# A nanobody against a helical face of an Rha family regulator

The surface covered by this nanobody consisted of two helical stretches and their adjoining loops on an Rha family transcriptional regulator from Comamonadaceae. All structures and outcomes described here came from computational prediction, not measurement, and real binding may differ.

The target sequence, possibly a single domain of the protein: MRFTDWLDAEPGRNKAVAEHFGLTPSAITHWRRAVPRSRMHELHALTQGAVDFAGMLPRSRGPAAPADPDPGVD

The starting nanobody: QLQLVESGGGLVQAGGSLRLSCTASGFTRVMGWFRQGPGKEREFVASIVWKVGLTYYADSVKGRFTISRDNAKNTLYLQMNSLKSEDTAVYYCATRTRRTQSAHNPEAYDYWGKGTRVTVSS

Folding the sequences together gives this model.
Amino acid sequence: MRFTDWLDAEPGRNKAVAEHFGLTPSAITHWRRAVPRSRMHELHALTQGAVDFAGMLPRSRGPAAPADPDPGVD
Amino acid sequence: QLQLVESGGGLVQAGGSLRLSCTASGFTRVMGWFRQGPGKEREFVASIVWKVGLTYYADSVKGRFTISRDNAKNTLYLQMNSLKSEDTAVYYCATRTRRTQSAHNPEAYDYWGKGTRVTVSS
């Protein structure tokens, strides 16, 4: 599952992750978009594998990939 | 002052099990177990975020050790199974009461127990 969905599945998860890493809840909120690369392995273990590495990557390609079958570029 | 009292260490044969306990006298944010083997630096074993019970393990003990807590008794546990000679060390209970940047860095922990010795014979 995605990290943002895992955080929302139970109250207090944002704060708990912040306590584990010694960061603020605000810092963990920024991770909803993308988990820092240096933290991904530890976060995967911390969530007991519930958040896979794909769920830690940015959704930067969200609708951009379906933005279109290239209007006249292909 | 926050005090930490460990117990449960001893001599055990390889493949055996031990359970360590640590009673805390006050508030904590994160509790953890560290260990120091002969001639080695102190290393992280496991941690738990006290309020929620979120756990984290060093790779070397994952699947063999289980950290847990009892909120009512203010007590931290470490169940150690499938013990190896490499697990021989003094085991320390530690706590973080302050917000700091690293859960597995000993410098992030502000109170420490005196340690309990675990010896695994082959």

Numbering runs sequentially along each chain, not by an antibody scheme. Each variant was compared with the baseline, the best design up to that point.

## The first and second binding loops

Introducing Val30Ala into the binder's first binding loop, CDR1, lowered its predicted affinity. Alanine offers less nonpolar surface than valine, but neither design could be placed reliably on the target, so no contact explained the difference. The starting design remained the baseline.

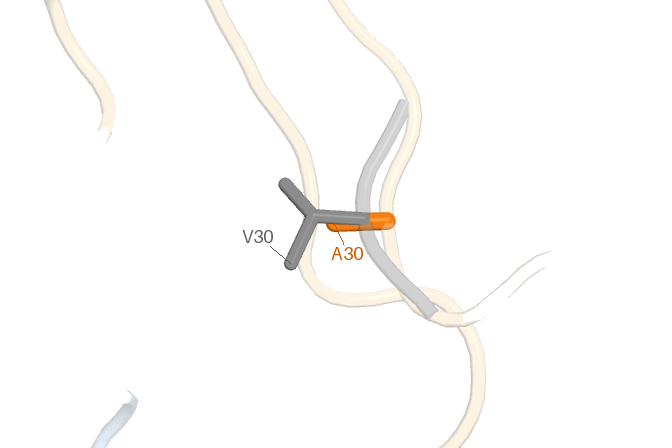
Val30Ala, with the old binder laid onto the new pose, the old side chain gray and the new one orange; target residues, blue in other close-ups, were too distant to draw. Only one of the repeated predictions is pictured each time, with dashes for its possible hydrogen bonds; the text follows the consensus of the predictions, so the two can differ.

Under Val52Glu in CDR2 and Ser102Lys in CDR3, the modelled interface became far stronger. The binder now took a well-defined position, with Glu52 resting on target Lys15 and Ala16, and Lys102 just grazing target Phe21. An acidic side chain plausibly suited the neighborhood of a lysine, although neither mutation could be credited alone. Both entered the baseline.

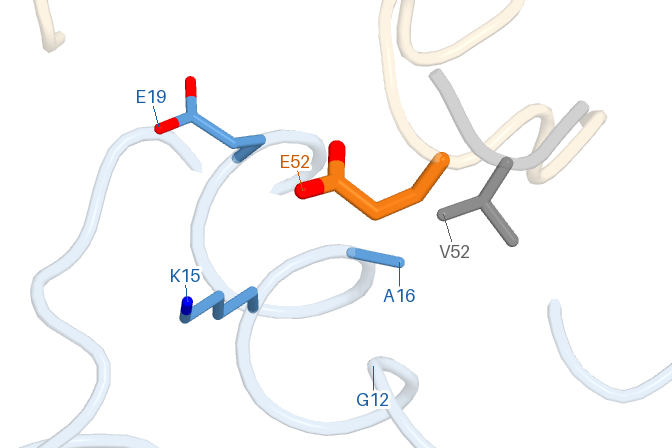
Val52Glu beside target Gly12, Lys15, Ala16 and Glu19.

After Tyr56Asn, at the edge of CDR2, the expected affinity was far lower. The tyrosine had lain against target His20, Glu42, Ala45 and Leu46, spanning both helical stretches, whereas the variant had no reliable placement. Asparagine was probably too small to replace that broad ring, and Tyr56 stayed.

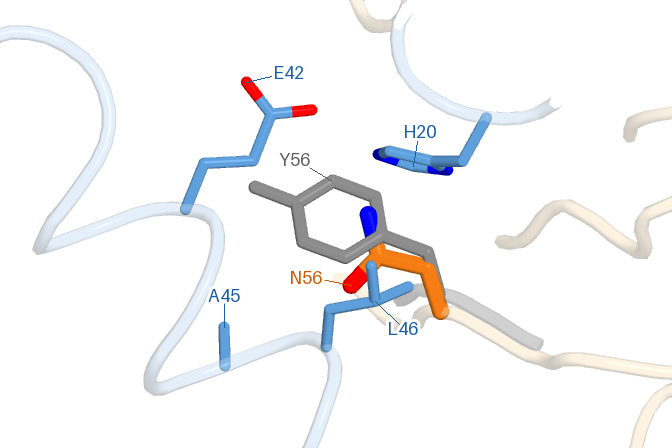
Tyr56Asn with target His20, Glu42, Ala45 and Leu46.

## Around target Glu19 and His20

Applied together, Val49Leu in CDR2 and Thr100Arg in CDR3 were predicted to be highly detrimental to binding. Binder Val49 had sat against target Ala16, Glu19 and His20, while Thr100 shared a backbone hydrogen bond with target Gly22. The variant found no dependable fit and was dropped. The longer leucine may have crowded the helix, but this pair alone could not show which mutation was responsible.

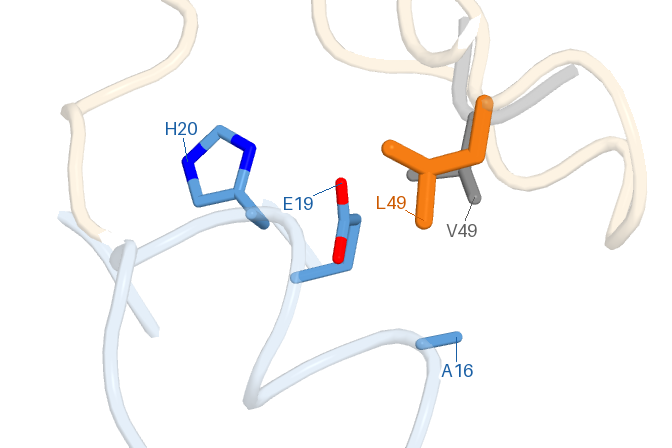
Val49Leu near target Ala16, Glu19 and His20.

Arg29Lys with Tyr56Arg amounted to a large downgrade in predicted binding. Binder Arg29 had formed a salt bridge with target Glu19, and Tyr56 had covered the patch around target Ala45 and Leu46; afterward the complex was uncertain. Lysine keeps arginine's charge but has less reach, while arginine at position 56 puts a charge where an aromatic ring had been. Either could have hurt, and neither was kept.

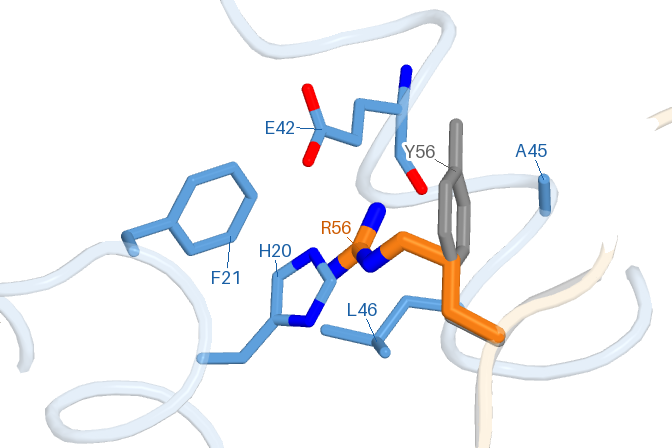
Tyr56Arg, overlaid on the baseline pose, with target His20, Phe21, Glu42, Ala45 and Leu46.

Introducing Gln101Gly and Ala103Gly into CDR3 sharply lowered the computed affinity. Binder Gln101 had touched target Leu23 and hydrogen-bonded through its backbone to target Arg39, and Ala103 had rested on target His20. With both side chains gone, no clear binding mode emerged. Lost packing or a floppier loop could account for this, and the baseline stood.

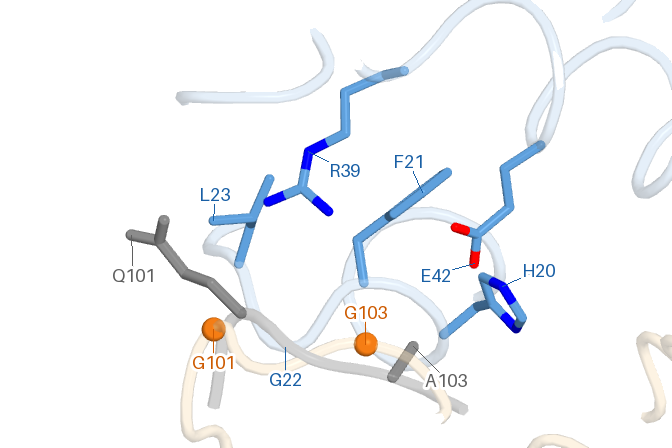
Gln101Gly and Ala103Gly, overlaid on the baseline pose, with target His20, Phe21, Gly22, Leu23, Arg39 and Glu42.

Under Arg96His and Ala103Ser, the predicted interface became far weaker. Binder Arg96 had hydrogen-bonded to the backbone of target Glu19 and His20, near the spot where Ala103 lay. Histidine probably could not reach as far, and serine added a polar group to a small packing contact. The variant's position was unresolved, so these effects could not be told apart, and both mutations were discarded.

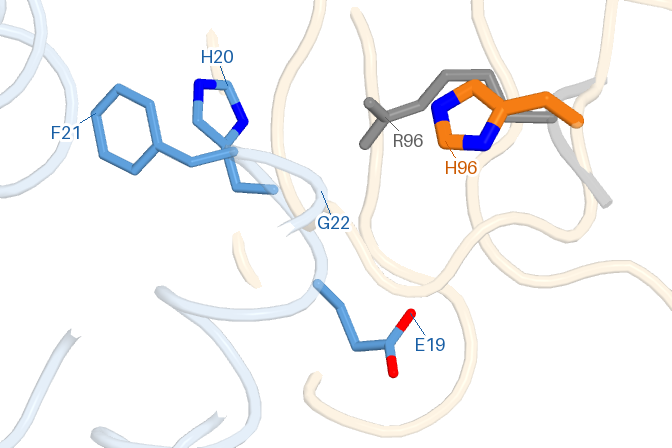
Arg96His, overlaid on the baseline pose, with target Glu19, His20, Phe21 and Gly22.

## The patch near target Leu46

After Thr55Val, the modelled affinity was far lower. Binder Thr55 had only brushed target Leu46 and Gln48, yet exchanging its hydroxyl for a methyl left no trustworthy complex. Such light contacts did not explain the loss, though the hydroxyl may have helped shape the binder itself. Threonine was retained.

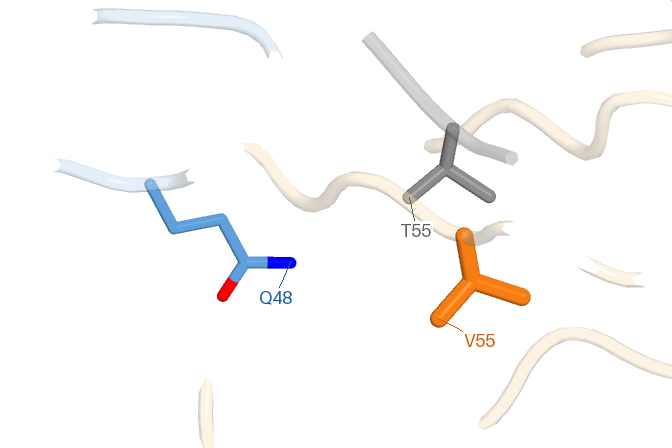
Thr55Val next to target Gln48.

Applied to the same baseline, Arg29Ser and Tyr56Val were predicted to harm binding severely. Serine could not reproduce the salt bridge to target Glu19, and valine, though nonpolar, was probably too short to stretch from target His20 to Leu46. The variant had no settled placement and was set aside. Every replacement of Tyr56 had now fared badly, consistent with a need for its ring, although only asparagine was tested alone.

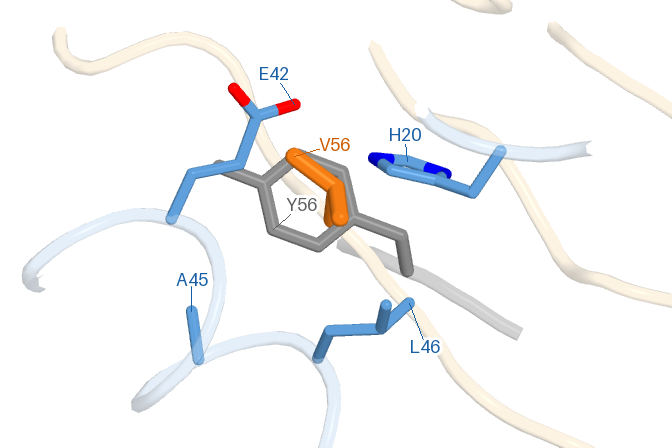
Tyr56Val with target His20, Glu42, Ala45 and Leu46.

## CDR3 and the loop at target Gly22

Thr100Arg on its own was an upgrade to predicted binding and joined the baseline. The contacts did not show why: threonine had made a backbone hydrogen bond with target Gly22, whereas arginine merely skimmed target Phe21 and Gly22. The result did suggest that Val49Leu, alone or in combination, had been the trouble in the earlier pair.

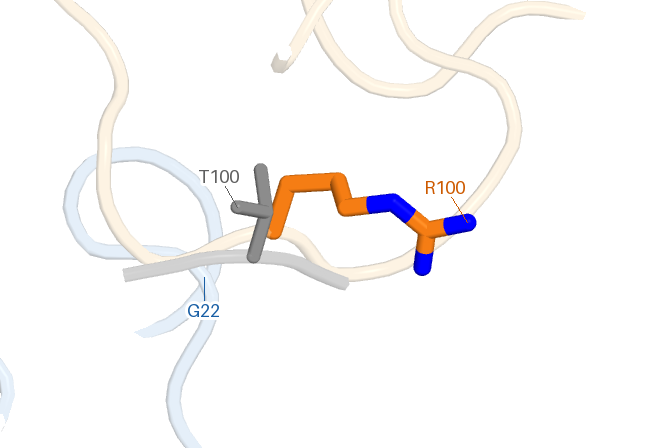
Thr100Arg beside target Gly22.

Introducing Arg99Ile and His104Leu greatly reduced the expected affinity. Binder Arg99 had formed a salt bridge with target Glu19, leaned on Gly22 and hydrogen-bonded to the Leu23 backbone, while binder His104 had touched and hydrogen-bonded to target Glu42. Hydrocarbon side chains cannot make those polar interactions, which may be why no convincing complex formed. Neither mutation was carried forward.

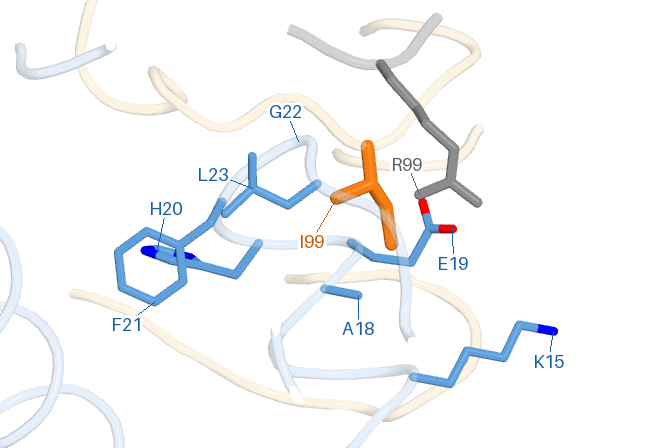
Arg99Ile, overlaid on the baseline pose, with target residues including Glu19, Gly22 and Leu23.

Under Arg96Met, the computed interface became much weaker. In this baseline, binder Arg96 had donated a hydrogen bond to the backbone of target His20, and without it the binder's placement was doubtful. Methionine is long but has neither the charge nor the donor groups. Together with the histidine variant, this pointed to a need for arginine's guanidinium tip, and Arg96 stayed.

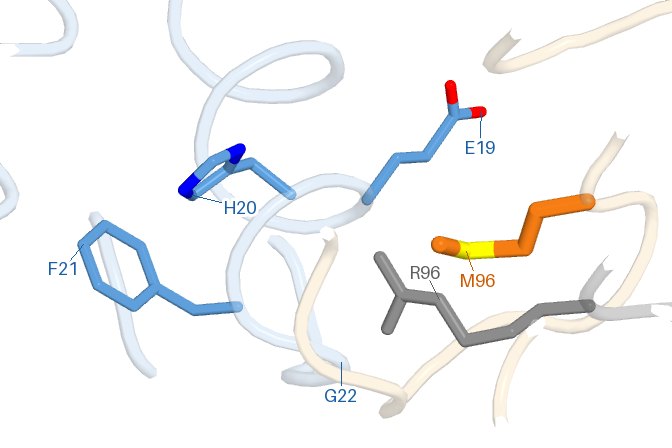
Arg96Met with target Glu19, His20, Phe21 and Gly22.

## CDR2 along the helix at target Ala16

After Glu52Tyr, the predicted affinity was about the same, so the baseline kept glutamate. Binder Glu52 had lain against target Lys15 and Ala16, by now with a salt bridge to that lysine. Tyrosine lost the bridge but preserved the packing and extended it to target Gly12, and binder Lys51 no longer sat close to the like charge of target Lys15. These effects may have cancelled; a negative charge did not appear essential here.

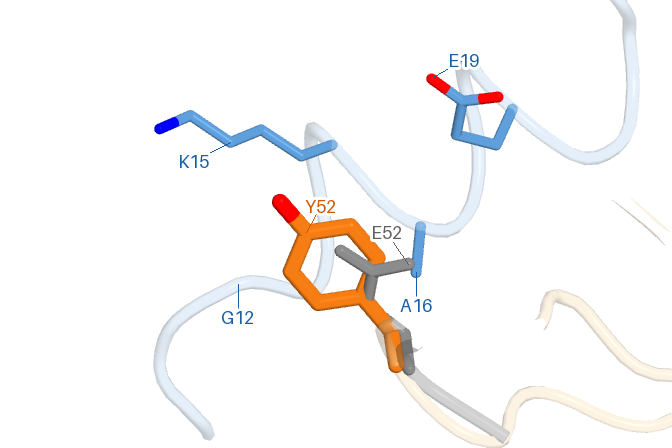
Glu52Tyr beside target Gly12, Lys15, Ala16 and Glu19.

Applied alone, Val49Tyr was predicted to be very damaging to binding and was not kept. Valine had fitted against target Glu19 and His20, but the tyrosine variant could not be positioned with any certainty. As with leucine earlier, a larger side chain probably did not fit so close to the helix.

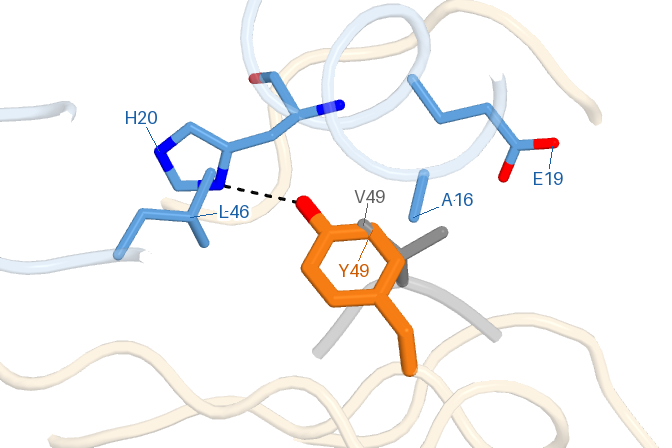
Val49Tyr near target Ala16, Glu19, His20 and Leu46.

Leu54Lys represented a steep downgrade in modelled binding. Leucine had nestled against target Ala16, Val17 and Leu46, a nonpolar patch shared by the two helical stretches. Burying a charge there would probably be costly, and the lysine variant had no well-defined interface. Leu54 remained.

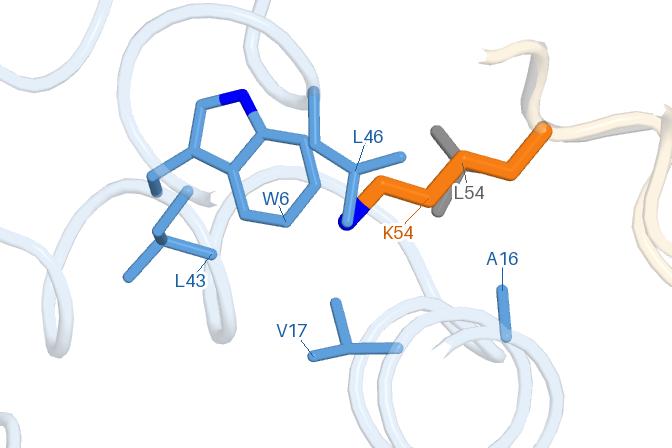
Leu54Lys, overlaid on the baseline pose, with target Trp6, Ala16, Val17, Leu43 and Leu46.

## CDR3 beside target Arg39 and Glu42

Introducing Gln101Gly and Lys102Ser raised the predicted affinity, and both entered the baseline. Binder Gln101 had contacted target Leu23 and hydrogen-bonded to Arg39, while binder Lys102 had no consistent partner. Now Gly101 made a backbone hydrogen bond with target Gly22, and Ser102, the starting residue restored, lay against target Phe21 and hydrogen-bonded to Arg39 and Glu42.

Other contacts shifted too. Binder Ala103 gained a backbone hydrogen bond with target His20, Arg96 exchanged its bond to that histidine for a salt bridge with target Glu19, and Glu52 lost its bridge to target Lys15. The smaller residues may have let the loop settle closer. Gln101Gly had fared badly alongside Ala103Gly, so its value could not be separated from that of its neighbors.

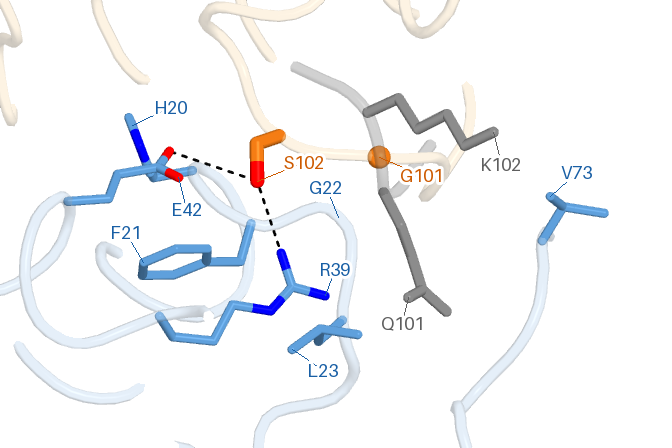
Gln101Gly and Lys102Ser with target residues including Phe21, Gly22, Arg39 and Glu42.

## The interface as a whole

This last variant was the best of the series, with a confidently modelled interface and far better predicted binding than the start. It differed from the start by Val52Glu, Thr100Arg and Gln101Gly.

Its sequence: QLQLVESGGGLVQAGGSLRLSCTASGFTRVMGWFRQGPGKEREFVASIVWKEGLTYYADSVKGRFTISRDNAKNTLYLQMNSLKSEDTAVYYCATRTRRRGSAHNPEAYDYWGKGTRVTVSS

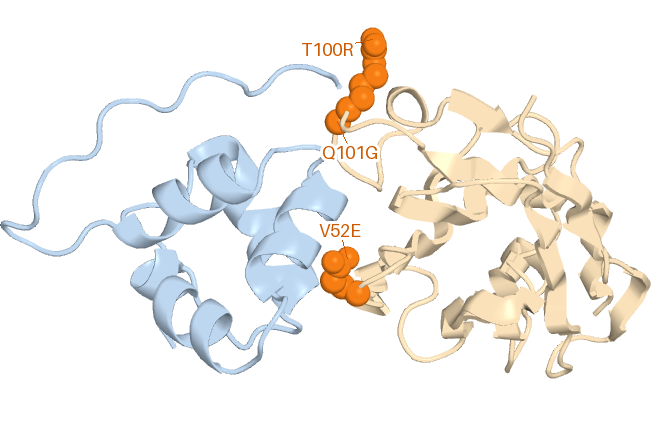
The whole final complex, with the target pale blue, the binder pale orange and side chains that differ from the start as orange spheres.

The predictions favored a binder that covered the target's helices with well-sized packing residues: a compact valine at 49, a nonpolar leucine at 54 and an aromatic tyrosine at 56. Position 52 accepted either glutamate or tyrosine. Around that packing they favored arginines at 29, 96 and 99, all paired with target Glu19, and another at 100 whose benefit was unexplained. Small residues at 101 to 103 suited the target's loop, with Gly101 and Ala103 bonding to the target backbone, Ser102 reaching target Arg39 and Glu42, and neighboring His104 also bonding to that glutamate.

The predictions disfavored bulk at binder position 49, a positive charge at 54, and loss of the hydroxyl at 55, the ring at 56 or the arginine at 96. They also argued against replacing Arg29, Arg99, Ala103 or His104, though less firmly, because those residues were only ever changed in pairs.